# Designing a minibinder against a manganese transport regulator

A protein surface that mixes charged and nonpolar groups poses an awkward chemical problem. Covering the nonpolar groups is favorable, but it also strips water from the charges beside them, which then need new partners. The manganese transport regulator of Ruminiclostridium cellobioparum presents such a surface, mostly helical, with carboxylates among leucine and aromatic side chains.

The target sequence, possibly one domain of the protein, is: MMDKLSFTMENYLEAVYELSGESGSVRLTDVAAWMNVTKSTANTAMSILAQKGLITNEKYQQIYLTDAGLETAGIISEKHHIIQRFFTDVLRIDDGTADTDACAIEHVISGKSVTAMRDFLKDFSKNSKI

The starting binder, 83 residues long, is: SSSRLEVEVEGDIITIRARGRELVTRYKDPEKAAQAARILRGLAERRGDPVEALRRFIARLPQLFEDPEEARRLFEEFIRALQ

The two are predicted to dock like this:
Amino acid sequence: MMDKLSFTMENYLEAVYELSGESGSVRLTDVAAWMNVTKSTANTAMSILAQKGLITNEKYQQIYLTDAGLETAGIISEKHHIIQRFFTDVLRIDDGTADTDACAIEHVISGKSVTAMRDFLKDFSKNSKI
Amino acid sequence: SSSRLEVEVEGDIITIRARGRELVTRYKDPEKAAQAARILRGLAERRGDPVEALRRFIARLPQLFEDPEEARRLFEEFIRALQ
């Protein structure tokens, strides 16, 4: 009920997810650099995400996603990815514009709409193989 | 497919390989190169598209490079060649 993240917190959670890769962890300094904020500002954002149970910030400036954080971040990142693919593959929009628009839209688009876009992309890919 | 982004670090230099092409760039120091490599690898693993990973990286972190303006130009040329 009260678990909706602000756009700002979604950006931080997505950054942790995007930068962690296979290791499942990311350095606080890398998050700060990526978000173009001070280390102190990034640390405050991590504390908020930790309070919500989405990350752990346990030792030596290493940040790990919890299971809940991974699931939530995956949804946010999937929205970006699907929007970007739809714009590039279906609408033939250039990569730079598609990425910028996906970044703006991901915070406001419903999961229902993204699911519809994903389903359309599956069919679109099949048609291009026939 | 094997269209993954490969990242090799030697000191303050990173060699990036994708789709049979290679880009070599110099960072301000070895710590900045190590940071860049970590970020590039993470982005590549999450996106699966080397063009998207490279574009996002150079847009956010040009200041890690010894010469940021040259780095932007080299990345643009490399990205264009991958498409």
């Amino acid at each position: 009920m009260m678990d909706k993240l602000s756009f700002t917190m979604e950006n931080y959670l997505e950054a942790v997810y995007e930068l962690s890769g296979e290791s499942g962890s990311v350095r606080l300094t890398d998050v700060a650099a990526w978000m173009n904020v001070t280390k102190s500002t990034a640390n405050t954002a991590m504390s908020i995400l930790a309070q919500k149970g989405l990350i752990t910030n346990e030792k030596y400036q290493q940040i790990y996603l919890t299971d809940a954080g991974l699931e939530t971040a995956g949804i946010i990142s999937e929205k970006h990815h699907i929007i970007q693919r739809f714009f590039t593959d279906v609408l033939r929009i250039d990569d730079g514009t598609a990425d910028t628009d996906a970044c703006a839209i991901e915070h406001v688009i419903s999961g229902k709409s993204v699911t519809a876009m994903r389903d359309f992309l599956k069919d679109f890919s099949k048609n291009s193989k026939i | 497919s094997s269209s993954r982004l490969e990242v090799e670090v030697e000191g303050d230099i990173i060699t990036i390989r994708a789709r049979g092409r290679e880009l070599v760039t110099r960072y301000k120091d070895p710590e900045k190169a190590a940071q860049a490599a970590r970020i590039l690898r993470g982005l590549a693993e999450r996106r699966g598209d080397p063009v998207e990973a490279l574009r996002r990286f150079i847009a956010r972190l040009p200041q890690l490079f010894e010469d940021p303006e040259e780095a932007r130009r080299l990345f643009e040329e490399f990205i264009r060649a991958l498409q």

Every structure and binding outcome here is computed, not measured. Each candidate is compared with the parent sequence, the best design up to that point. Changes are always in the binder, and the residues it contacts belong to the target.

## R47I

Arg47, in the binder's first helix, forms a salt bridge with target Glu18. The R47I candidate is predicted to be affinity-lowering. Ile47 packs against target His81, and binder Leu43 and Arg56 pick up contacts, but these apparently do not repay the lost charge pair.

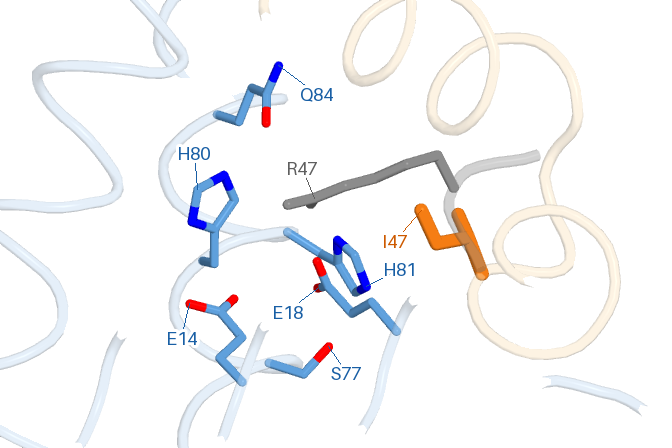
R47I near target Glu18 and His81, with the old side chain gray, the new one orange and target residues blue. These views use one predicted model apiece and draw its polar contacts as dashes; only those that persist from model to model count as bonds in the text.

## R47K, R55H and R60W

Three arginines change together: Arg47, the partner of Glu18, and two in the second helix, Arg55, which rests on Asp95, and Arg60, which packs on Trp34 and hydrogen-bonds to its backbone. I'd call this combination a heavy loser for predicted binding. No reliable complex emerges, and the three effects cannot be separated.

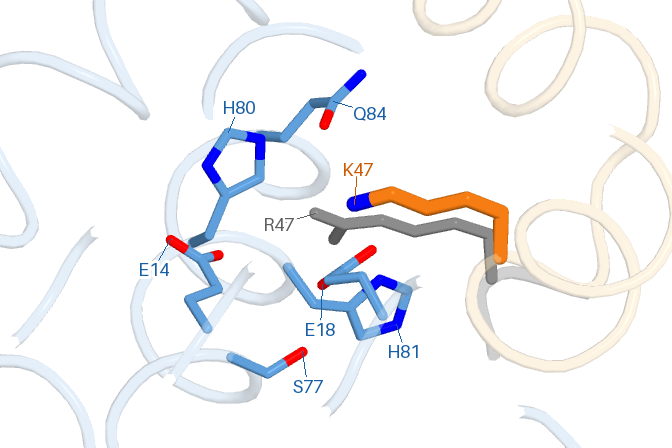
R47K, laid onto the parent's pose, near target Glu18 and His81.

## R47Y

Tyrosine replaces Arg47 and its salt bridge to Glu18. Predicted affinity is lower than the parent's. Tyr47 hydrogen-bonds to Glu18 and packs against both it and His81, while binder Leu43 loses contact with Leu19. In this setting, a neutral hydroxyl seems an incomplete substitute for a positive charge.

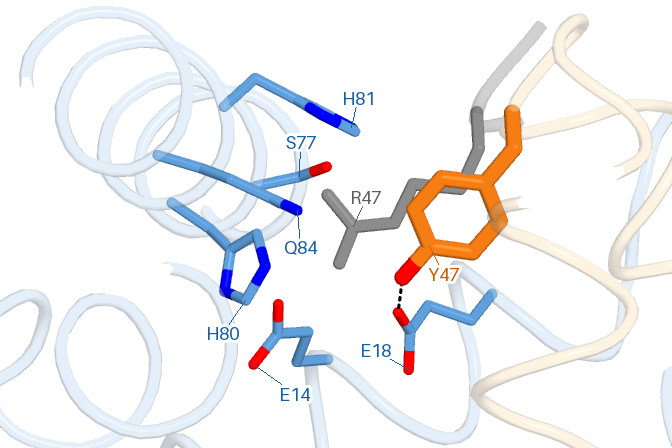
R47Y near target Glu18, Ser77 and His81.

## Q35D, I39L and R47L

In the first helix, Gln35 hydrogen-bonds to Asp30, Ile39 packs on Leu19, Asp30 and Trp34, and Arg47 pairs with Glu18. With all three changed, the binder is expected to bind far less avidly. Its placement becomes uncertain. A new carboxylate beside Asp30 and a lost salt bridge are both plausible causes, though neither is isolated here.

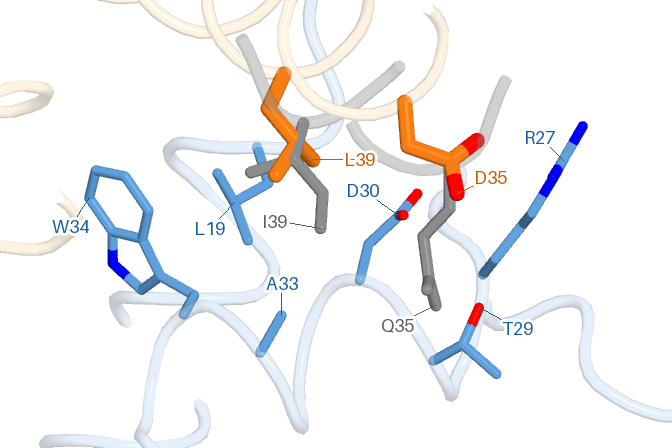
Q35D and I39L near target Leu19, Asp30 and Trp34.

## R46T

Arg46, in the first helix, lies against Tyr17 and Glu18 and hydrogen-bonds to Ser20 and the Tyr17 backbone. The R46T candidate is modelled as affinity-lowering. Thr46 keeps the packing but hydrogen-bonds instead to the backbone of Glu18 and Gly21. It is probably too short to reproduce the arginine's network.

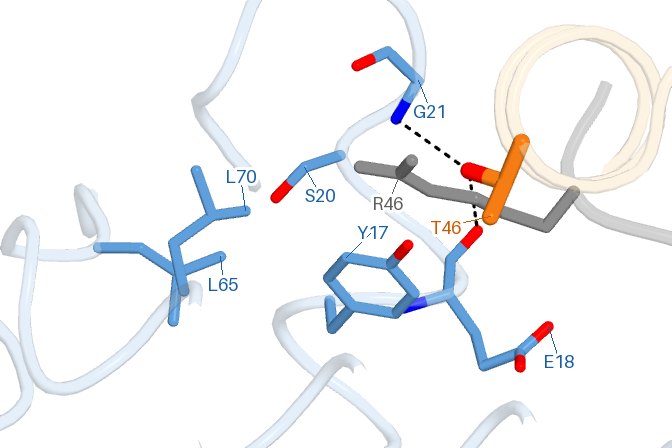
R46T near target Tyr17, Glu18, Ser20 and Gly21.

## R46P

Proline now replaces Arg46, the partner of Tyr17, Glu18 and Ser20. For predicted binding, R46P loses by a wide margin. No dependable binding geometry is found. Proline cannot donate hydrogen bonds, so it likely forfeits those contacts and strains the helix as well.

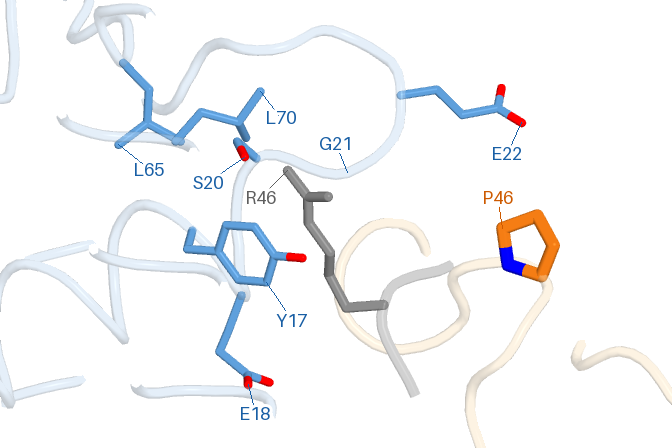
R46P, laid onto the parent's pose, near target Tyr17, Glu18 and Ser20.

## R38D

Arg38, in the first helix, forms a salt bridge with Asp30 while packing against the like-charged target Arg27. After R38D, computed affinity is much lower. The complex is too uncertain to inspect. Aspartate might have suited Arg27, but repulsion from Asp30 presumably outweighs any such benefit.

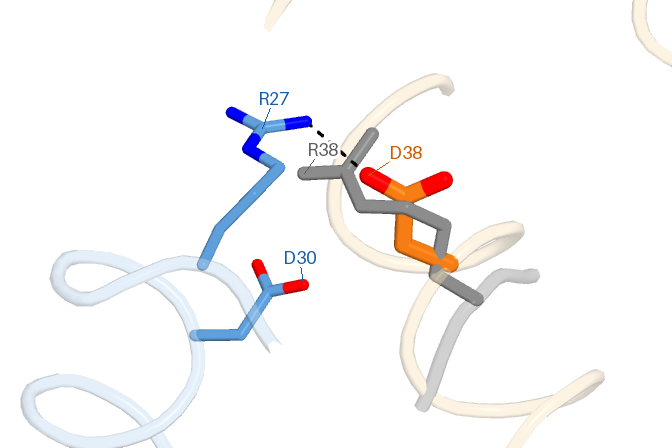
R38D near target Arg27 and Asp30.

## R46I

Isoleucine takes the place of Arg46, which both packs on and hydrogen-bonds to the target stretch from Tyr17 to Ser20. With R46I, the prediction is that the binder may well bind far less avidly. It settles into no convincing pose. Threonine, similarly branched, costs less, which suggests that side-chain hydrogen bonding matters here.

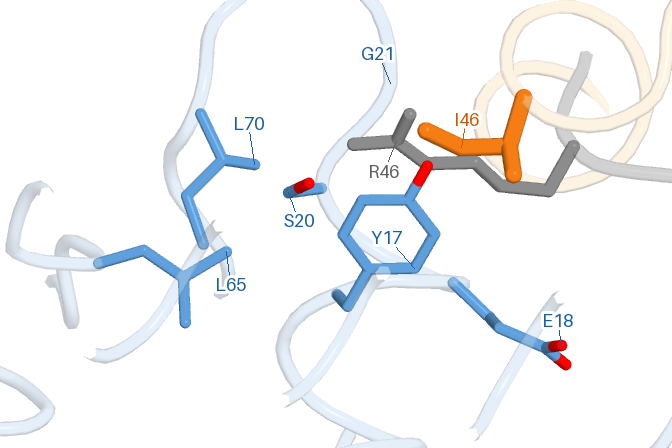
R46I near target Tyr17, Glu18 and Ser20.

## Q35E

Gln35 hydrogen-bonds to Asp30, and glutamate has nearly the same shape. The Q35E candidate is predicted to be strongly affinity-lowering. No trustworthy interface remains. The likely reason is that a hydrogen-bond donor becomes a negative charge facing another, which also fits the candidate containing Q35D.

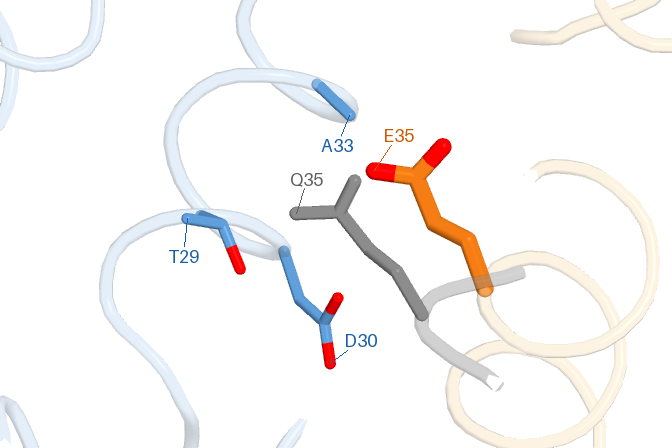
Q35E near target Thr29, Asp30 and Ala33.

## L61I

Leu61, in a loop after the second helix, packs on Ala33 and Trp34. I'd call L61I a winner for predicted binding, and it enters the parent sequence. Ile61 touches the same two residues. Elsewhere, binder Arg56 gains a salt bridge to Glu14 and a hydrogen bond to His80, Leu43 packs on Glu18, and Arg60 loses its hydrogen bond to the Trp34 backbone. The altered branching may help by reseating the binder.

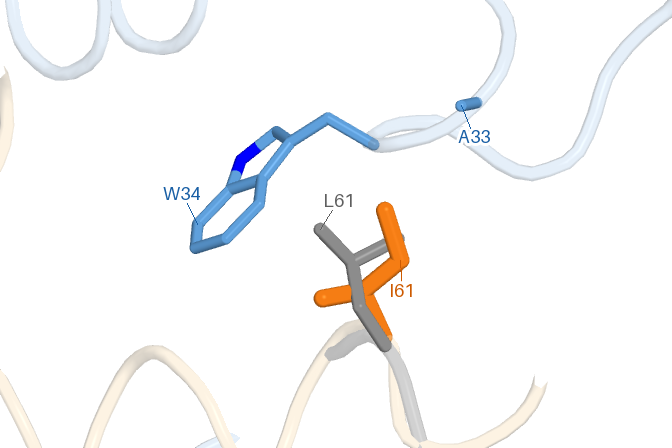
L61I near target Ala33 and Trp34, with the old binder laid onto the new pose.

## R47Y with Ile61 in place

In this parent, Arg47 pairs with Glu18 and also hydrogen-bonds to and packs on His81. With R47Y, modelled affinity is far lower. Tyr47 again hydrogen-bonds to Glu18 and packs on both residues. Binder Arg56 gains packing on Glu18, but Leu43 loses it, and Ala59 leaves Asp99. The arginine now has more contacts to give up, which may explain the steeper cost.

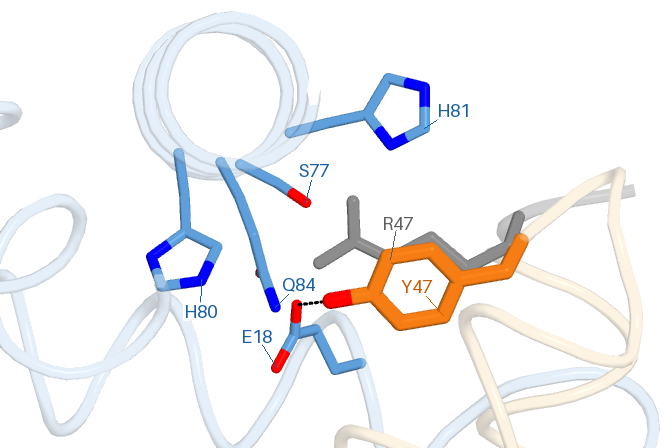
R47Y near target Glu18, His80 and His81.

## I39V

Ile39 here packs on Leu19 and Trp34. With I39V, the binder is expected to bind less avidly. Val39 reaches both residues, although binder Arg47 loses its hydrogen bond to His81. Being one carbon smaller, valine probably fills this nonpolar patch less completely.

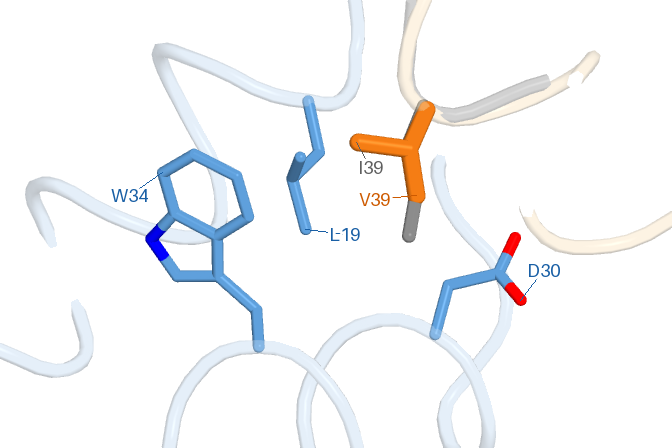
I39V near target Leu19 and Trp34.

## E52R

Glu52, in the second helix, packs on target His81 and Arg85 and forms a salt bridge with the latter. The E52R candidate is computed to be affinity-enhancing and becomes the parent. Arg52 keeps only the His81 packing, so its contacts do not explain the gain. A more positive binder may simply suit this largely acidic site.

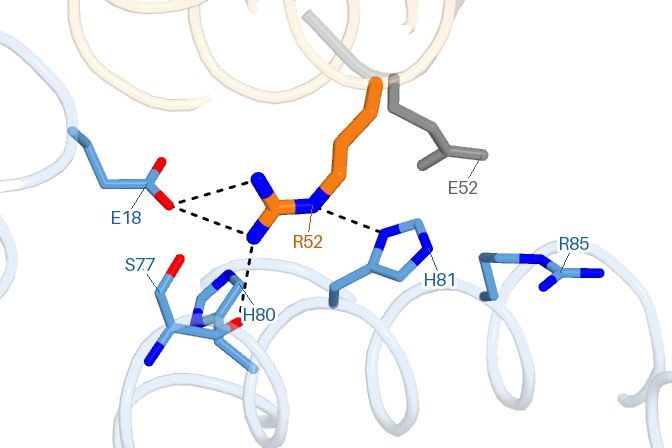
E52R near target His81 and Arg85.

## E45D

Glu45, in the first helix, lies against the target loop at Gly21 and Glu22, hydrogen-bonding to the Glu22 backbone despite the nearby like charge. I'd call E45D about neutral for predicted binding, and the parent stays. Asp45 keeps the same contacts and the same charge, so a little length appears not to matter.

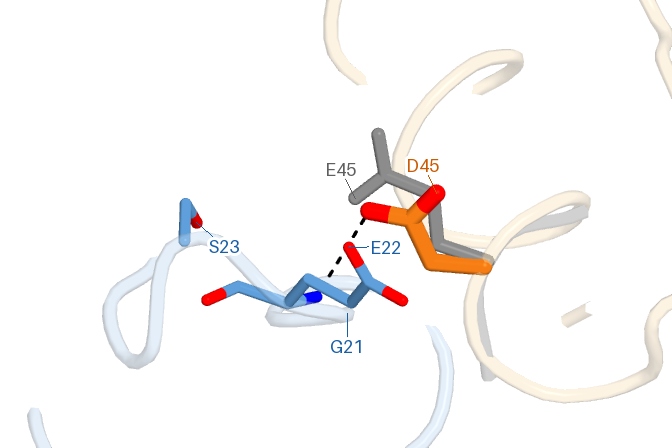
E45D near target Gly21, Glu22 and Ser23.

## G42R, L43I and R46G

In the first helix, Gly42 just grazes Glu18, Leu19 and Gly21. Leu43 packs on Glu18 and Trp34 and shares a backbone hydrogen bond with Glu18, while Arg46 engages Tyr17, Glu18, Ser20 and Gly21. With all three changed, predicted affinity is much lower. No credible complex forms. Crowding at position 42 and the loss of Arg46 could each contribute.

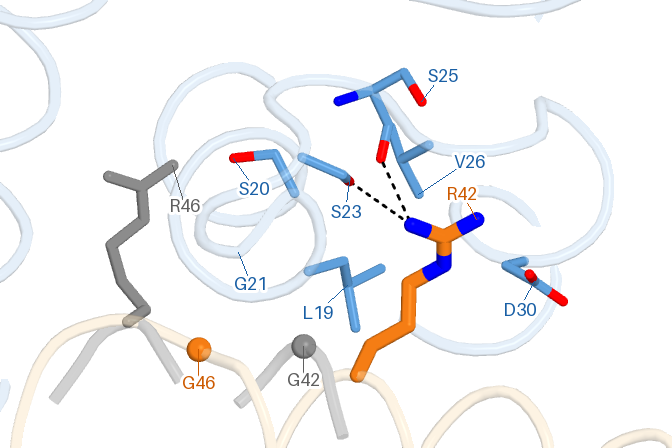
G42R and R46G near target Leu19, Ser20 and Gly21.

## G42T

This candidate changes only Gly42, which brushes Glu18, Leu19 and Gly21. With G42T, the modelled binder may well bind less avidly. Thr42 packs on Leu19, but binder Arg46 loses Ser20 and Gly21 while gaining a hydrogen bond to Tyr17. The added bulk seems to hold the helix away from the target loop.

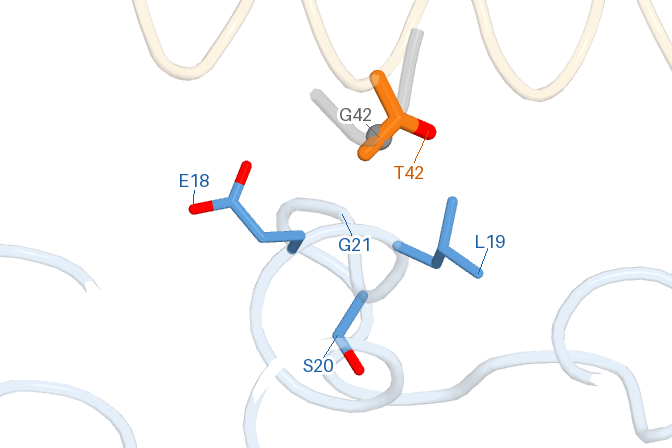
G42T near target Glu18, Leu19, Ser20 and Gly21.

## I14V, R47Y and L74R

Ile14, in the second strand, and Leu74, in the third helix, have no lasting target contacts. Arg47 in this parent only packs on His81. The combination is predicted to be affinity-enhancing, and all three changes are carried forward. Tyr47 hydrogen-bonds to Glu18 and Ser77 and packs on Glu18, while Val14 and Arg74 stay off the interface.

Tyrosine may cost less now that Arg47 has no salt bridge to surrender. However, R47Y alone lowered predicted binding in both earlier parents, and no single change can be credited here.

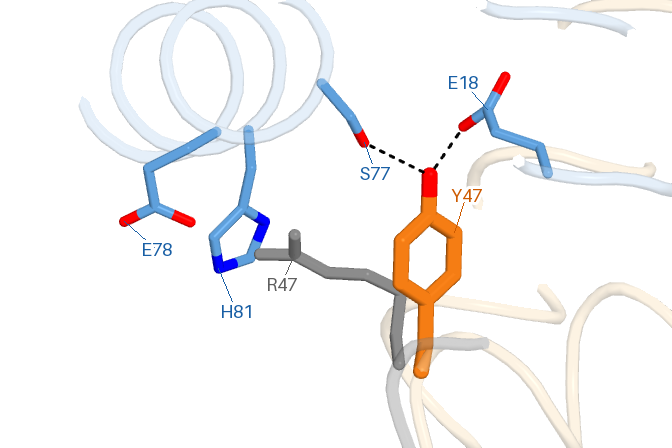
R47Y near target Glu18, Ser77 and His81.

## E31A, R60E and I61Q

Glu31, in the first helix, has no stable target contact, whereas Arg60 packs on Trp34 and Ile61 on Ala33 and Trp34. I'd call these three changes a severe loser for predicted binding. The binder's position is left unresolved. A polar side chain on a nonpolar patch and extra negative charge near an acidic surface are possible causes, but their shares are unknown.

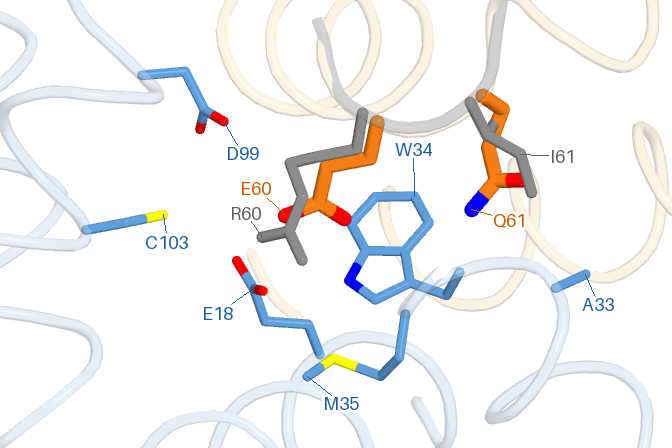
R60E and I61Q, laid onto the parent's pose, near target Ala33, Trp34 and Asp99.

## The resulting design

The best design carries I14V, R47Y, E52R, L61I and L74R. It is predicted to bind far better than the starting binder, with a confidently modelled interface.

Its sequence is: SSSRLEVEVEGDIVTIRARGRELVTRYKDPEKAAQAARILRGLAERYGDPVRALRRFIARIPQLFEDPEEARRRFEEFIRALQ

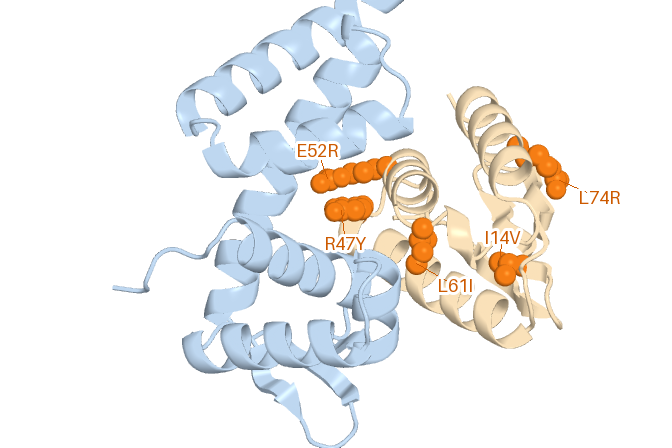
The final complex, with the target pale blue, the binder pale orange and side chains that differ from the start as orange spheres.

## What this target wants from a binder

The predictions favor nonpolar packing bordered by positive charges and hydrogen-bond donors. Binder Ile39, Leu43 and Ile61 cover target Trp34 and neighboring Leu19 or Ala33, with isoleucine preferred over valine at 39 and over leucine at 61. Around them, binder Gln35 and Arg38 engage Asp30, Arg55 pairs with Asp95, and Arg56 pairs with Glu18 and Asp99, although the last two are never changed alone.

Position 46 favors arginine, which reaches Ser20 and the nearby target backbone, and position 42 favors glycine. Arginine is preferred over glutamate at 52, beside His81, while either acidic residue serves at 45. Position 47 depends on context: arginine is favored while it pairs with Glu18, and tyrosine appears in the best design only alongside other changes.

The predictions argue against acidic side chains facing Asp30, shorter or nonpolar replacements for Arg46, added bulk at 42, and thinner packing against Leu19 and Trp34.